# Mutating a minibinder against the relaxosome protein MobC

The target is MobC, a plasmid mobilization relaxosome protein from Methylococcaceae, and the binder is a helical protein of 91 residues. No binding was measured, so every structure and outcome here is a computer prediction.

Target sequence: MTQPLSKRLNFRIDETTYDAFEAKVSAANLTRSEFFRDIILNNRTQVVARKITTDHTKQALFFLNKTSNNINQLAKAANTAQQAGKITDKLYISVLESLDKQNQLLQAFLDHVN

Starting binder: SLKKILKANDKYSELLSKTIDSGSSDDLIELEDYVADLLKENNPDMYEEFIEVMKEIDDSEDEDLTEESKNILKMVMIHPFFVQLLLSLMQ

Predicted complex (target, then binder):
């Protein structure tokens, strides 16, 4: 028995890619989920990663680590202020949402350069 | 250059941690001035936006914003400007 199916993937793809996907699924006589799982787990095709030089990769990883630490420090400072009654719950939630959005934008940038 | 970018990030992180640890308005001013100087030198349009945002927080008449709340808001808003500046310099 395989693991239960508990996760959903949602994204959009162009028509050419969709037509190729459906053709491959149909030819394999598999469900879409089975086909996707087989490709991922059996690792028979390697996705070519966008190249970063070794220096750029180290730069990106170091920058990600330092920026994540700064975001964590800001979240801790906001939480400490909220627990001490120094900022409202409304402001605290807004700060956390802003920091989460900043982290998402940074991650999207790092995915793009990688 | 890469070395310049890494030094700027180290200095920023130092100033941010110092400001968070002290809660000092003087330390926040030092952090704000550092980011303002880097923006003015490297991205004048972003500098103008940064100054406007800092002024809007400082000048806010919202009764729910204490001085400490304004300081926290400023630190939270300074960070995305610095991150965007560094990302632009990496290109």
């Amino acid at each position: 028995m395989t693991q239960p199916l508990s996760k959903r993937l949602n994204f959009r793809i162009d028509e050419t890619t969709y037509d190729a996907f459906e053709a491959k699924v149909s030819a394999a006589n598999l469900t879409r989920s089975e086909f996707f799982r087989d490709i991922i787990l059996n690792n028979r095709t390697q996705v070519v990663a966008r190249k970063i030089t070794t220096d750029h990769t180290k730069q990106a990883l170091f920058f990600l680590n330092k920026t994540s630490n700064n975001i964590n420090q800001l979240a801790k400072a906001a939480n400490t202020a909220q627990q001490a009654g120094k900022i409202t719950d409304k402001l605290y939630i807004s700060v956390l949402e802003s920091l989460d959005k900043q982290n998402q934008l940074l991650q999207a940038f790092l995915d793009h350069v990688n | 250059s890469l070395k310049k970018i890494l030094k700027a990030n180290d200095k920023y992180s130092e100033l941010l941690s110092k400001t968070i640890d002290s809660g000092s308005s003087d330390d926040l001013i030092e952090l704000e001035d550092y980011v303002a100087d880097l923006l003015k030198e490297n991205n004048p349009d972003m500098y103008e936006e940064f100054i406007e945002v800092m002024k809007e927080i400082d000048d806010s008449e919202d009764e729910d914003l204490t001085e400490e709340s304004k300081n926290i808001l400023k630190m939270v808003m300074i960070h995305p400007f610095f991150v965007q500046l560094l990302l632009s310099l990496m290109q």

The binder rests on a mostly helical surface using its first and fourth helices. Helix 1 runs along the target from Gln59 to Ala77, with binder Ser13 and Ser17 hydrogen bonding to target Asn70 and Gln73. Helix 4 reaches from the target's loop at Lys86 and Ile87 to its Phe63 and Phe109.

Each round mutates the template, meaning the best binder so far, and is judged against it.

## What do phenylalanine in place of Leu2 and glutamate in place of Met75 do?

Computed binding goes down, and the complex has no reliable pose. In the template, Leu2 rests on target Gln59 and Met75 grazes target Leu74. A charge beside that leucine may be costly, though the two mutations cannot be separated here.

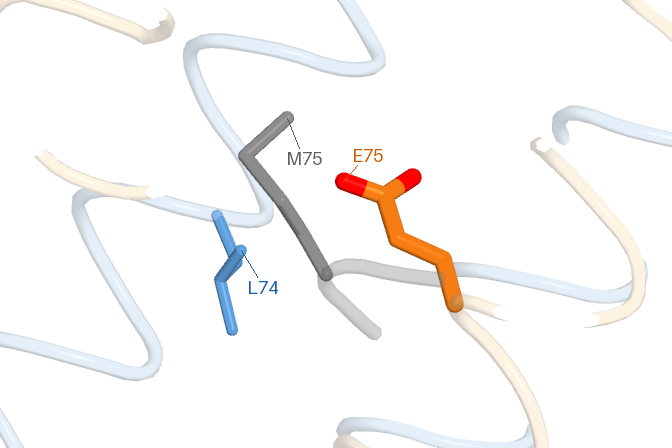
Glutamate in place of Met75 near target Leu74, drawn on the template's pose, with the old side chain gray, the new one orange and target residues blue. Only one of the repeated predictions is pictured each time, with dashes for its possible hydrogen bonds; the text goes by what most predictions agree on, which may be fewer bonds.

## How about leucine in place of Asn9 and tyrosine in place of Ser69?

The pair lowers computed binding and leaves the pose uncertain. Asn9 lies against target Lys66, while Ser69 hydrogen bonds to the backbone of target Lys86. A bulky tyrosine probably cannot reproduce that close bond, but the leucine may also contribute.

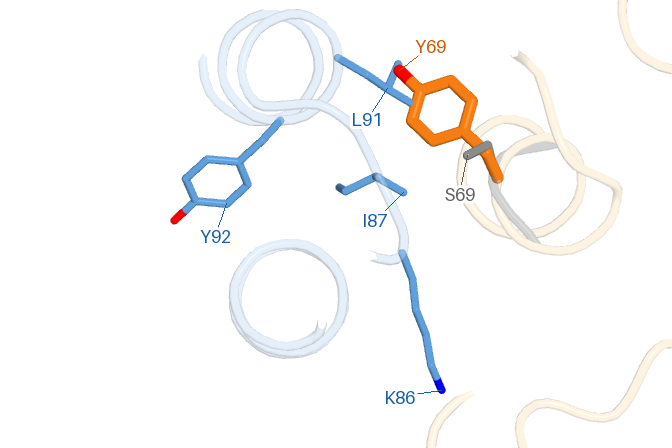
Tyrosine in place of Ser69, drawn on the template's pose near target Lys86, Ile87, Leu91 and Tyr92.

## What follows from leucine in place of Ile72 and histidine in place of Gln84?

Computed binding goes up, and both mutations enter the template. Ile72 packs against target Ile87, whereas leucine also reaches Ala77 and Ala78, perhaps because it branches farther from the backbone. Binder Asp64 picks up target Thr88 too. Neither residue at 84 makes a lasting contact, making leucine the likelier, though unproven, cause.

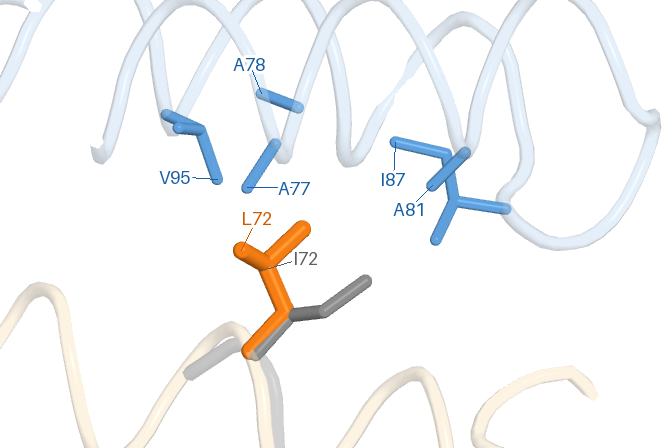
Leucine in place of Ile72, with target Ala77, Ala78 and Ile87.

## Can helix 4 take proline in place of Ser69 and leucine in place of Val76?

Computed binding drops sharply, with no dependable pose. Proline removes the hydroxyl that could bond to target Lys86 and may distort the helix. Val76 sits against target Val95, its backbone bonded to Gln102, so a larger leucine could also crowd the fit.

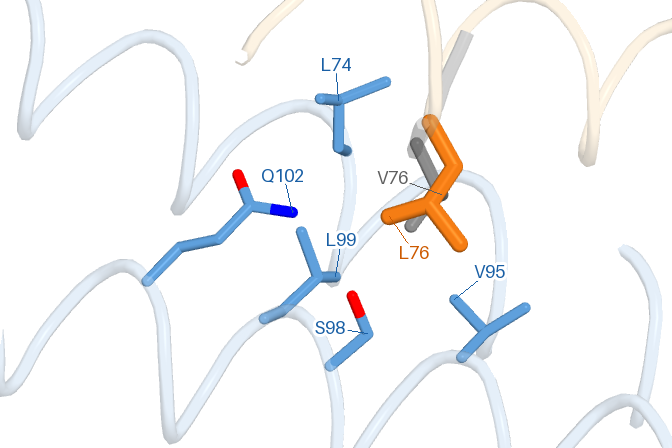
Leucine in place of Val76, with target Val95, Leu99 and Gln102.

## What does methionine in place of Leu86 change?

Computed binding rises, and the methionine is kept. Leu86 has no consistent target contact in this template, but methionine packs against target Phe63, and binder Met90 gains target Ala60. The longer, flexible side chain seems better able to reach the aromatic ring.

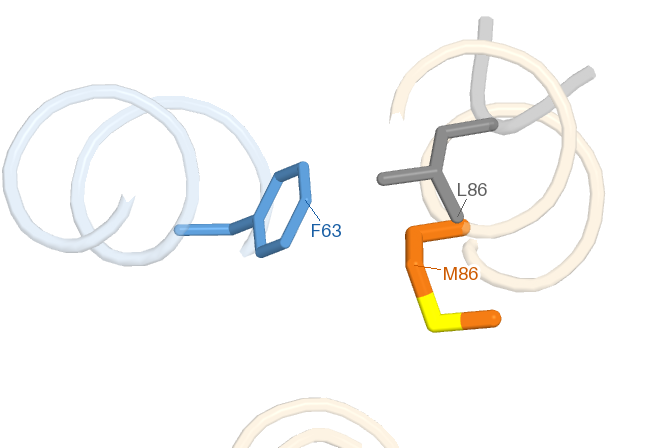
Methionine in place of Leu86, beside target Phe63.

## What happens with phenylalanine in place of Leu72 and isoleucine in place of Met75?

Computed binding goes far down, and no pose can be trusted. Leu72 nestles among target Ala77, Ala78 and Ile87, where a rigid ring may not fit. Isoleucine adds a branch near the backbone beside target Leu74, another possible source of strain.

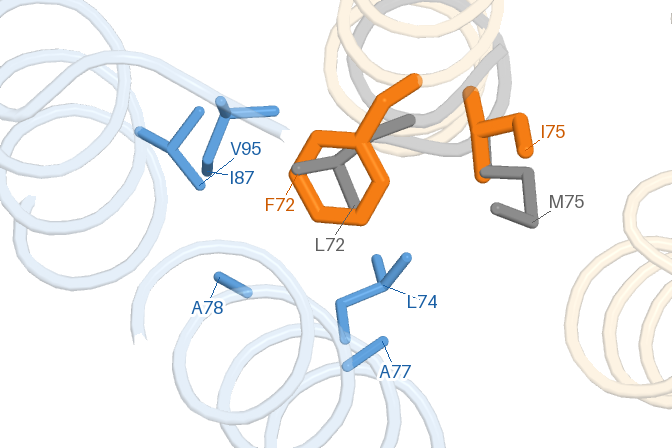
Phenylalanine in place of Leu72 and isoleucine in place of Met75, with target Leu74, Ala77, Ala78 and Ile87.

## How do leucine in place of Asn9 and lysine in place of Val83 fare?

The loss in computed binding is large, and the pose becomes unreliable. Both original residues touch target Phe63 in this template. Lysine would bring a charge into that nonpolar contact, though Leu9, now seen in two losing pairs, could share the blame.

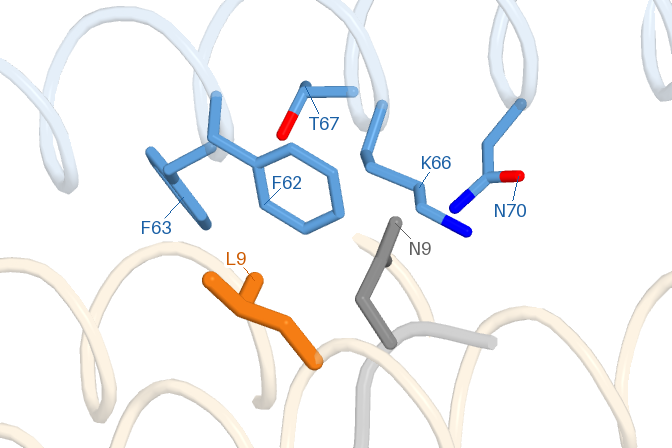
Leucine in place of Asn9, with target Phe62, Phe63 and Lys66.

## What about lysine in place of Leu16 and valine in place of Ser17?

Computed binding falls steeply, without a well-defined complex. Leu16 covers target Asn70 and Leu74, and Ser17 hydrogen bonds to Gln73. The pair puts a charge on a greasy contact and removes a hydroxyl from a polar one, and either could hurt.

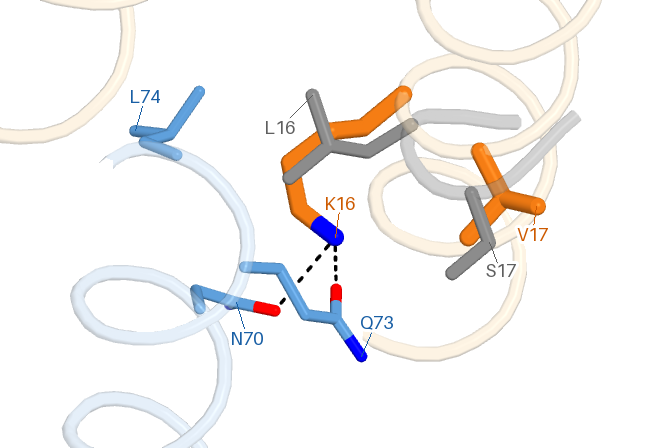
Lysine in place of Leu16 and valine in place of Ser17, with target Asn70, Gln73 and Leu74.

## What comes of isoleucine in place of Val83?

Up goes computed binding, and isoleucine joins the template. Valine touches target Phe63, while isoleucine, one carbon larger, reaches Thr67, Gln102 and Leu105, apparently filling spare room. Binder His79 gains a hydrogen bond to target Gln102, and His84 meets target Leu105. A few contacts slip, including Ser69's bond to the target loop.

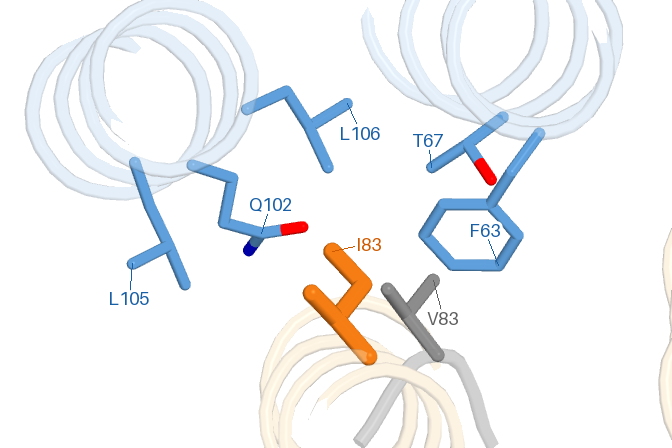
Isoleucine in place of Val83, with target Phe63, Thr67, Gln102 and Leu105.

## What do phenylalanine in place of Leu2 and isoleucine in place of Leu87 bring?

Computed binding goes up, and both are carried forward. Phenylalanine keeps the contact with target Gln59 and adds Lys58, plausibly by laying its ring along their side chains. Isoleucine meets the same target residues as leucine: Phe63, Leu105 and Phe109. In hindsight, glutamate looks the likelier problem in the first round.

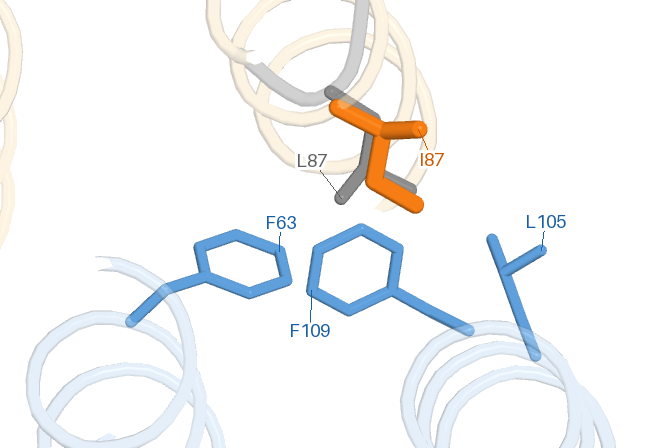
Isoleucine in place of Leu87, with target Phe63, Leu105 and Phe109.

## How does the binder respond to lysine in place of both Val76 and Ile83?

Computed binding plunges, and no convincing pose remains. Val76 lies against target Val95, and Ile83 among Phe63, Thr67, Gln102 and Leu105. Burying charges on these largely nonpolar surfaces probably costs too much.

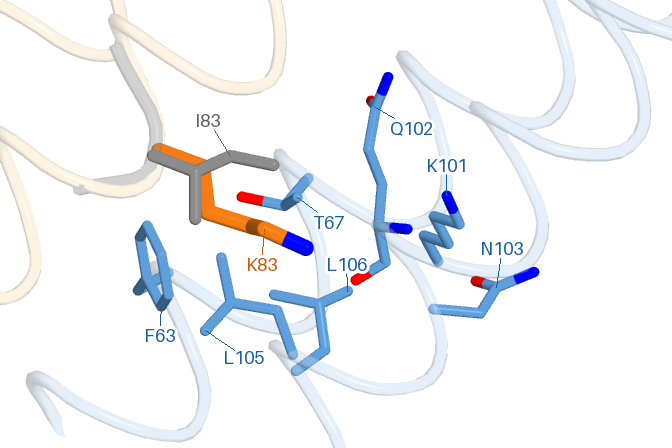
Lysine in place of Ile83, drawn on the template's pose near target Phe63, Thr67, Gln102 and Leu105.

## What is the effect of aspartate in place of Ser13 and tyrosine in place of His79?

Computed binding goes down a long way. Aspartate retains serine's hydrogen bond to target Asn70. Tyrosine still packs near target Leu74 but loses histidine's hydrogen bonds to Asn70 and Gln102, along with the Thr67 contact. The larger ring may fit poorly, or aspartate's charge may be unwelcome.

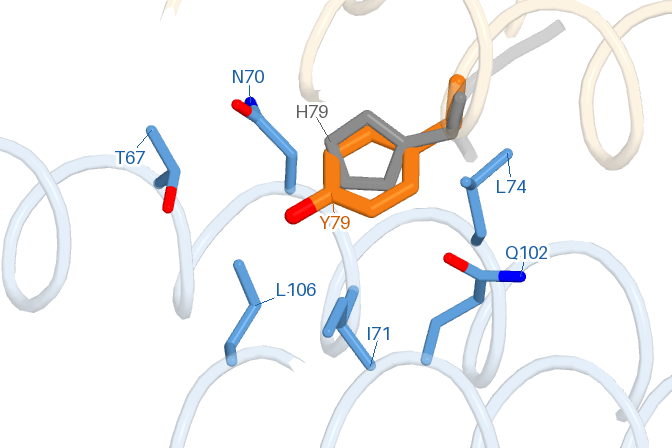
Tyrosine in place of His79, with target Thr67, Asn70, Leu74 and Gln102.

## What does glycine in place of Met90 do?

This single mutation sends computed binding far down. Methionine spans target Gln59, Phe63 and Phe109, whereas glycine offers only a backbone hydrogen bond to His56. Binder Asn9 also loses target Phe62 and Lys66. Nonpolar bulk at this end of helix 4 appears important, and glycine may loosen the helix too.

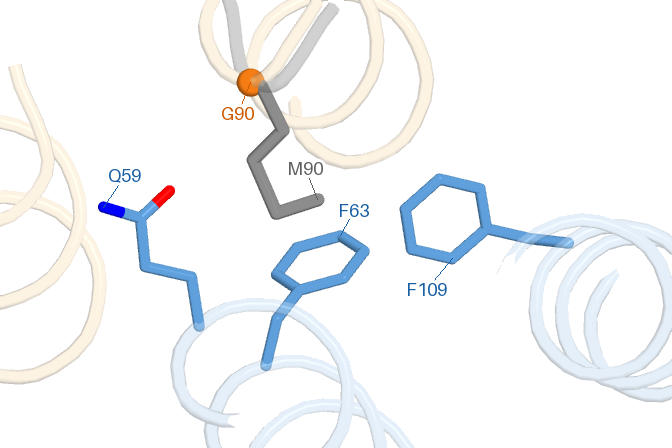
Glycine in place of Met90, with target Gln59, Phe63 and Phe109.

## And methionine in place of Leu72 with threonine in place of Val76?

Computed binding holds about level, so the template stays. Methionine keeps target Ala78 and trades Ile87 for Ala77. Threonine, shaped much like valine, preserves the packing on target Val95 and the backbone bond to Gln102. Similar size may be what makes both tolerable.

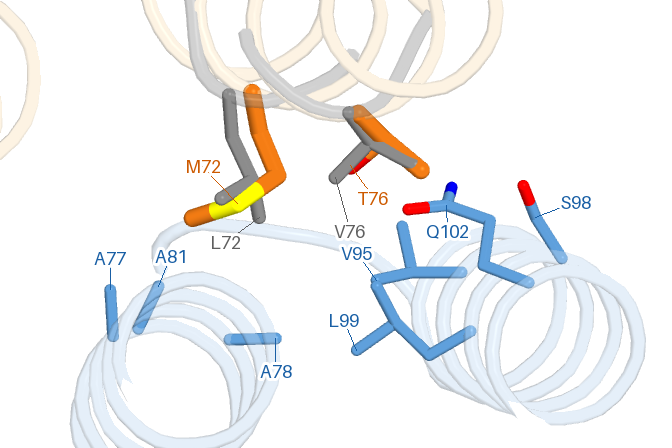
Methionine in place of Leu72 and threonine in place of Val76, with target Ala77, Ala78, Val95 and Gln102.

## What happens with threonine in place of Asn9 and alanine in place of Pro80?

Computed binding climbs, and the template takes both. Threonine keeps target Phe62 and Lys66 and adds Phe63, while the start of helix 1 gains contacts with target His56 and Gln59. Alanine touches target Gln102 as proline does but may allow a more regular helix. Either could be responsible, and the gain comes despite binder Asp10 losing its salt bridge to target Lys66.

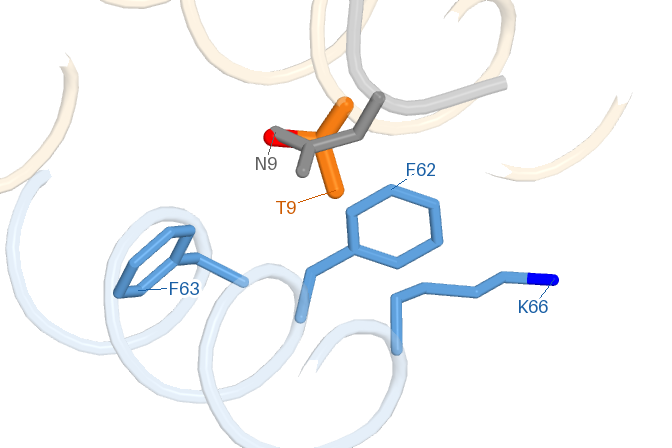
Threonine in place of Asn9, with target Phe62, Phe63 and Lys66.

## How about arginine in place of Tyr12 and leucine in place of Ile87?

There is little change in computed binding, and neither is kept. Tyr12 only brushes target Asn70, while arginine hydrogen bonds to both Thr67 and Asn70. Binder His79 loses its hold on target Thr67 and Ile71, perhaps offsetting that gain. Leucine again covers target Phe63, Leu105 and Phe109.

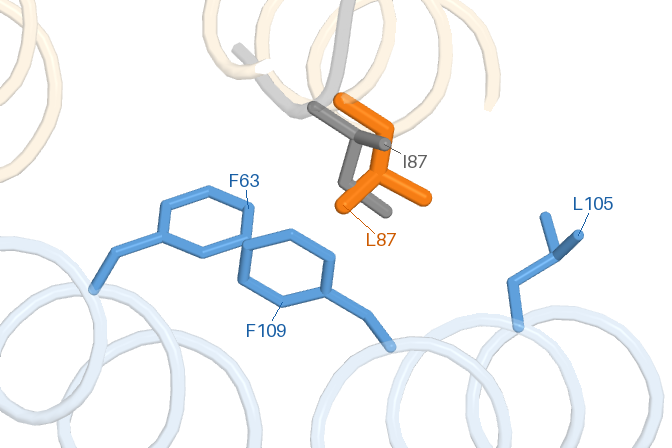
Leucine in place of Ile87, with target Phe63, Leu105 and Phe109.

## What follows from asparagine in place of His79 and valine in place of Ile87?

Computed binding stays much the same, as does the template. Asparagine gives up target Thr67, Asn70 and Ile71 but keeps Leu74 and hydrogen bonds to Gln102. Valine loses target Leu105 while retaining both phenylalanines. The contacts alone do not explain why these losses cost so little.

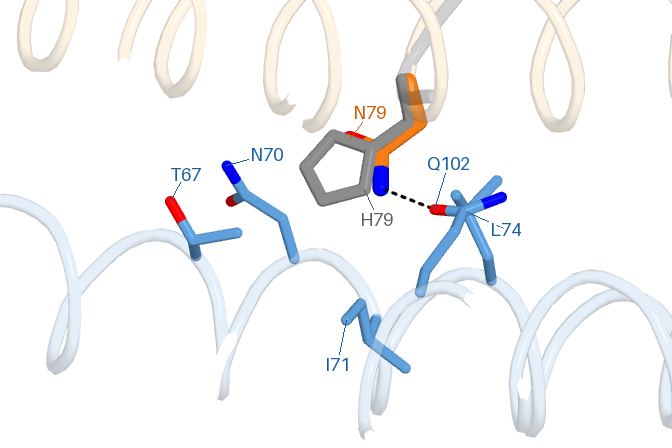
Asparagine in place of His79, with target Thr67, Asn70, Leu74 and Gln102.

## How do valine in place of Leu16 and asparagine in place of Leu72 fare?

Computed binding goes down heavily. The shorter valine keeps target Asn70 but no longer reaches Leu74. Asparagine loses leucine's packing on target Ala78 and Ile87, merely skimming Ala81 and Ile87. Both strip away nonpolar contact, which probably explains the drop.

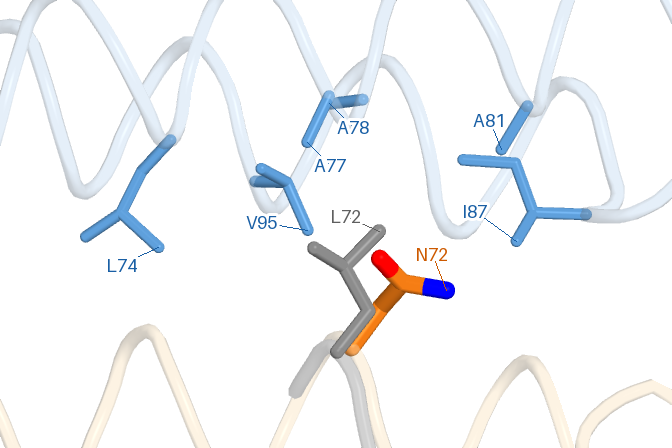
Asparagine in place of Leu72, with target Ala78, Ala81 and Ile87.

## What comes of aspartate in place of Thr9 and glutamine in place of Met90?

The result is a steep fall in computed binding. Aspartate hardly touches target Phe62, Phe63 and Lys66, where threonine packs. Glutamine holds only target Phe109, giving up methionine's contacts with Gln59, Ala60 and Phe63. This aromatic patch seems ill suited to more polar replacements.

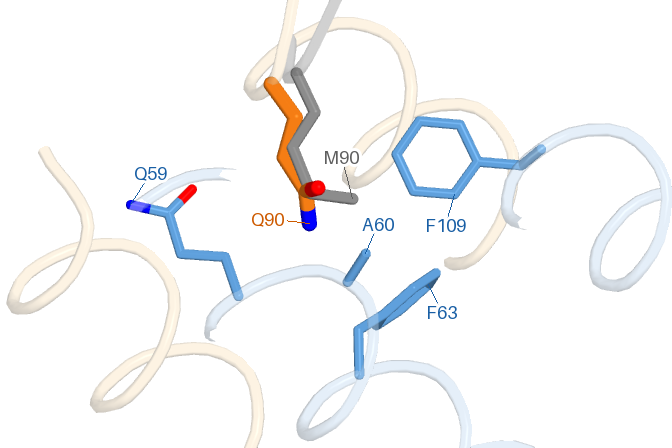
Glutamine in place of Met90, with target Gln59, Ala60, Phe63 and Phe109.

## The resulting design

The best design is the template that took up Thr9 and Ala80, and it also carries Phe2, Leu72, Ile83, His84, Met86 and Ile87. Its computed binding is far above that of the starting binder, and its interface is confidently predicted.

Final binder: SFKKILKATDKYSELLSKTIDSGSSDDLIELEDYVADLLKENNPDMYEEFIEVMKEIDDSEDEDLTEESKNLLKMVMIHAFFIHLMISLMQ

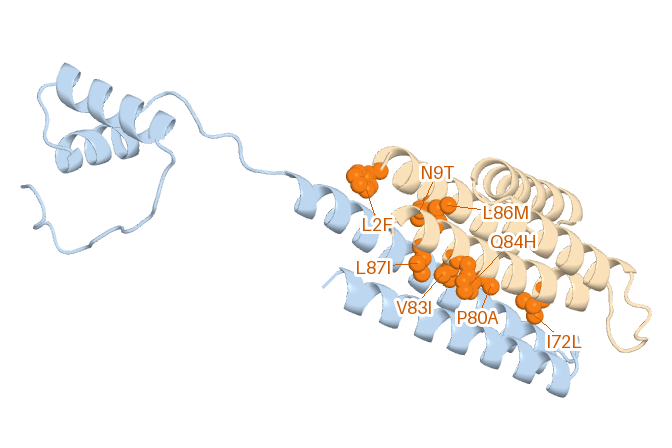
The final complex, with the target pale blue, the binder pale orange and side chains that differ from the start as orange spheres.

## What MobC wants from a binder

The predictions favor nonpolar cover around target Phe63, Leu105 and Phe109, supplied by binder Phe82, Ile83, Met86, Ile87 and Met90. Single mutations give the clearest evidence, favoring isoleucine over valine at 83, methionine over leucine at 86, and methionine over glycine at 90. Position 87 accepts leucine, isoleucine or valine.

Paired mutations give more tentative guidance. They point to leucine or methionine at binder position 72, near target Ala78, and to leucine at 16, against target Leu74. Position 76 suits valine or threonine, and 79 suits histidine or asparagine. The best design also has threonine at 9 and phenylalanine at 2, with serines at 13, 17 and 69 bonding to target Asn70, Gln73 and the Lys86 backbone.

The predictions argue against charges at binder positions 9, 16, 75, 76 and 83, aromatic rings at 69, 72 and 79, proline at 69, and polar amides at 72 and 90, although each of these was tried only alongside another mutation.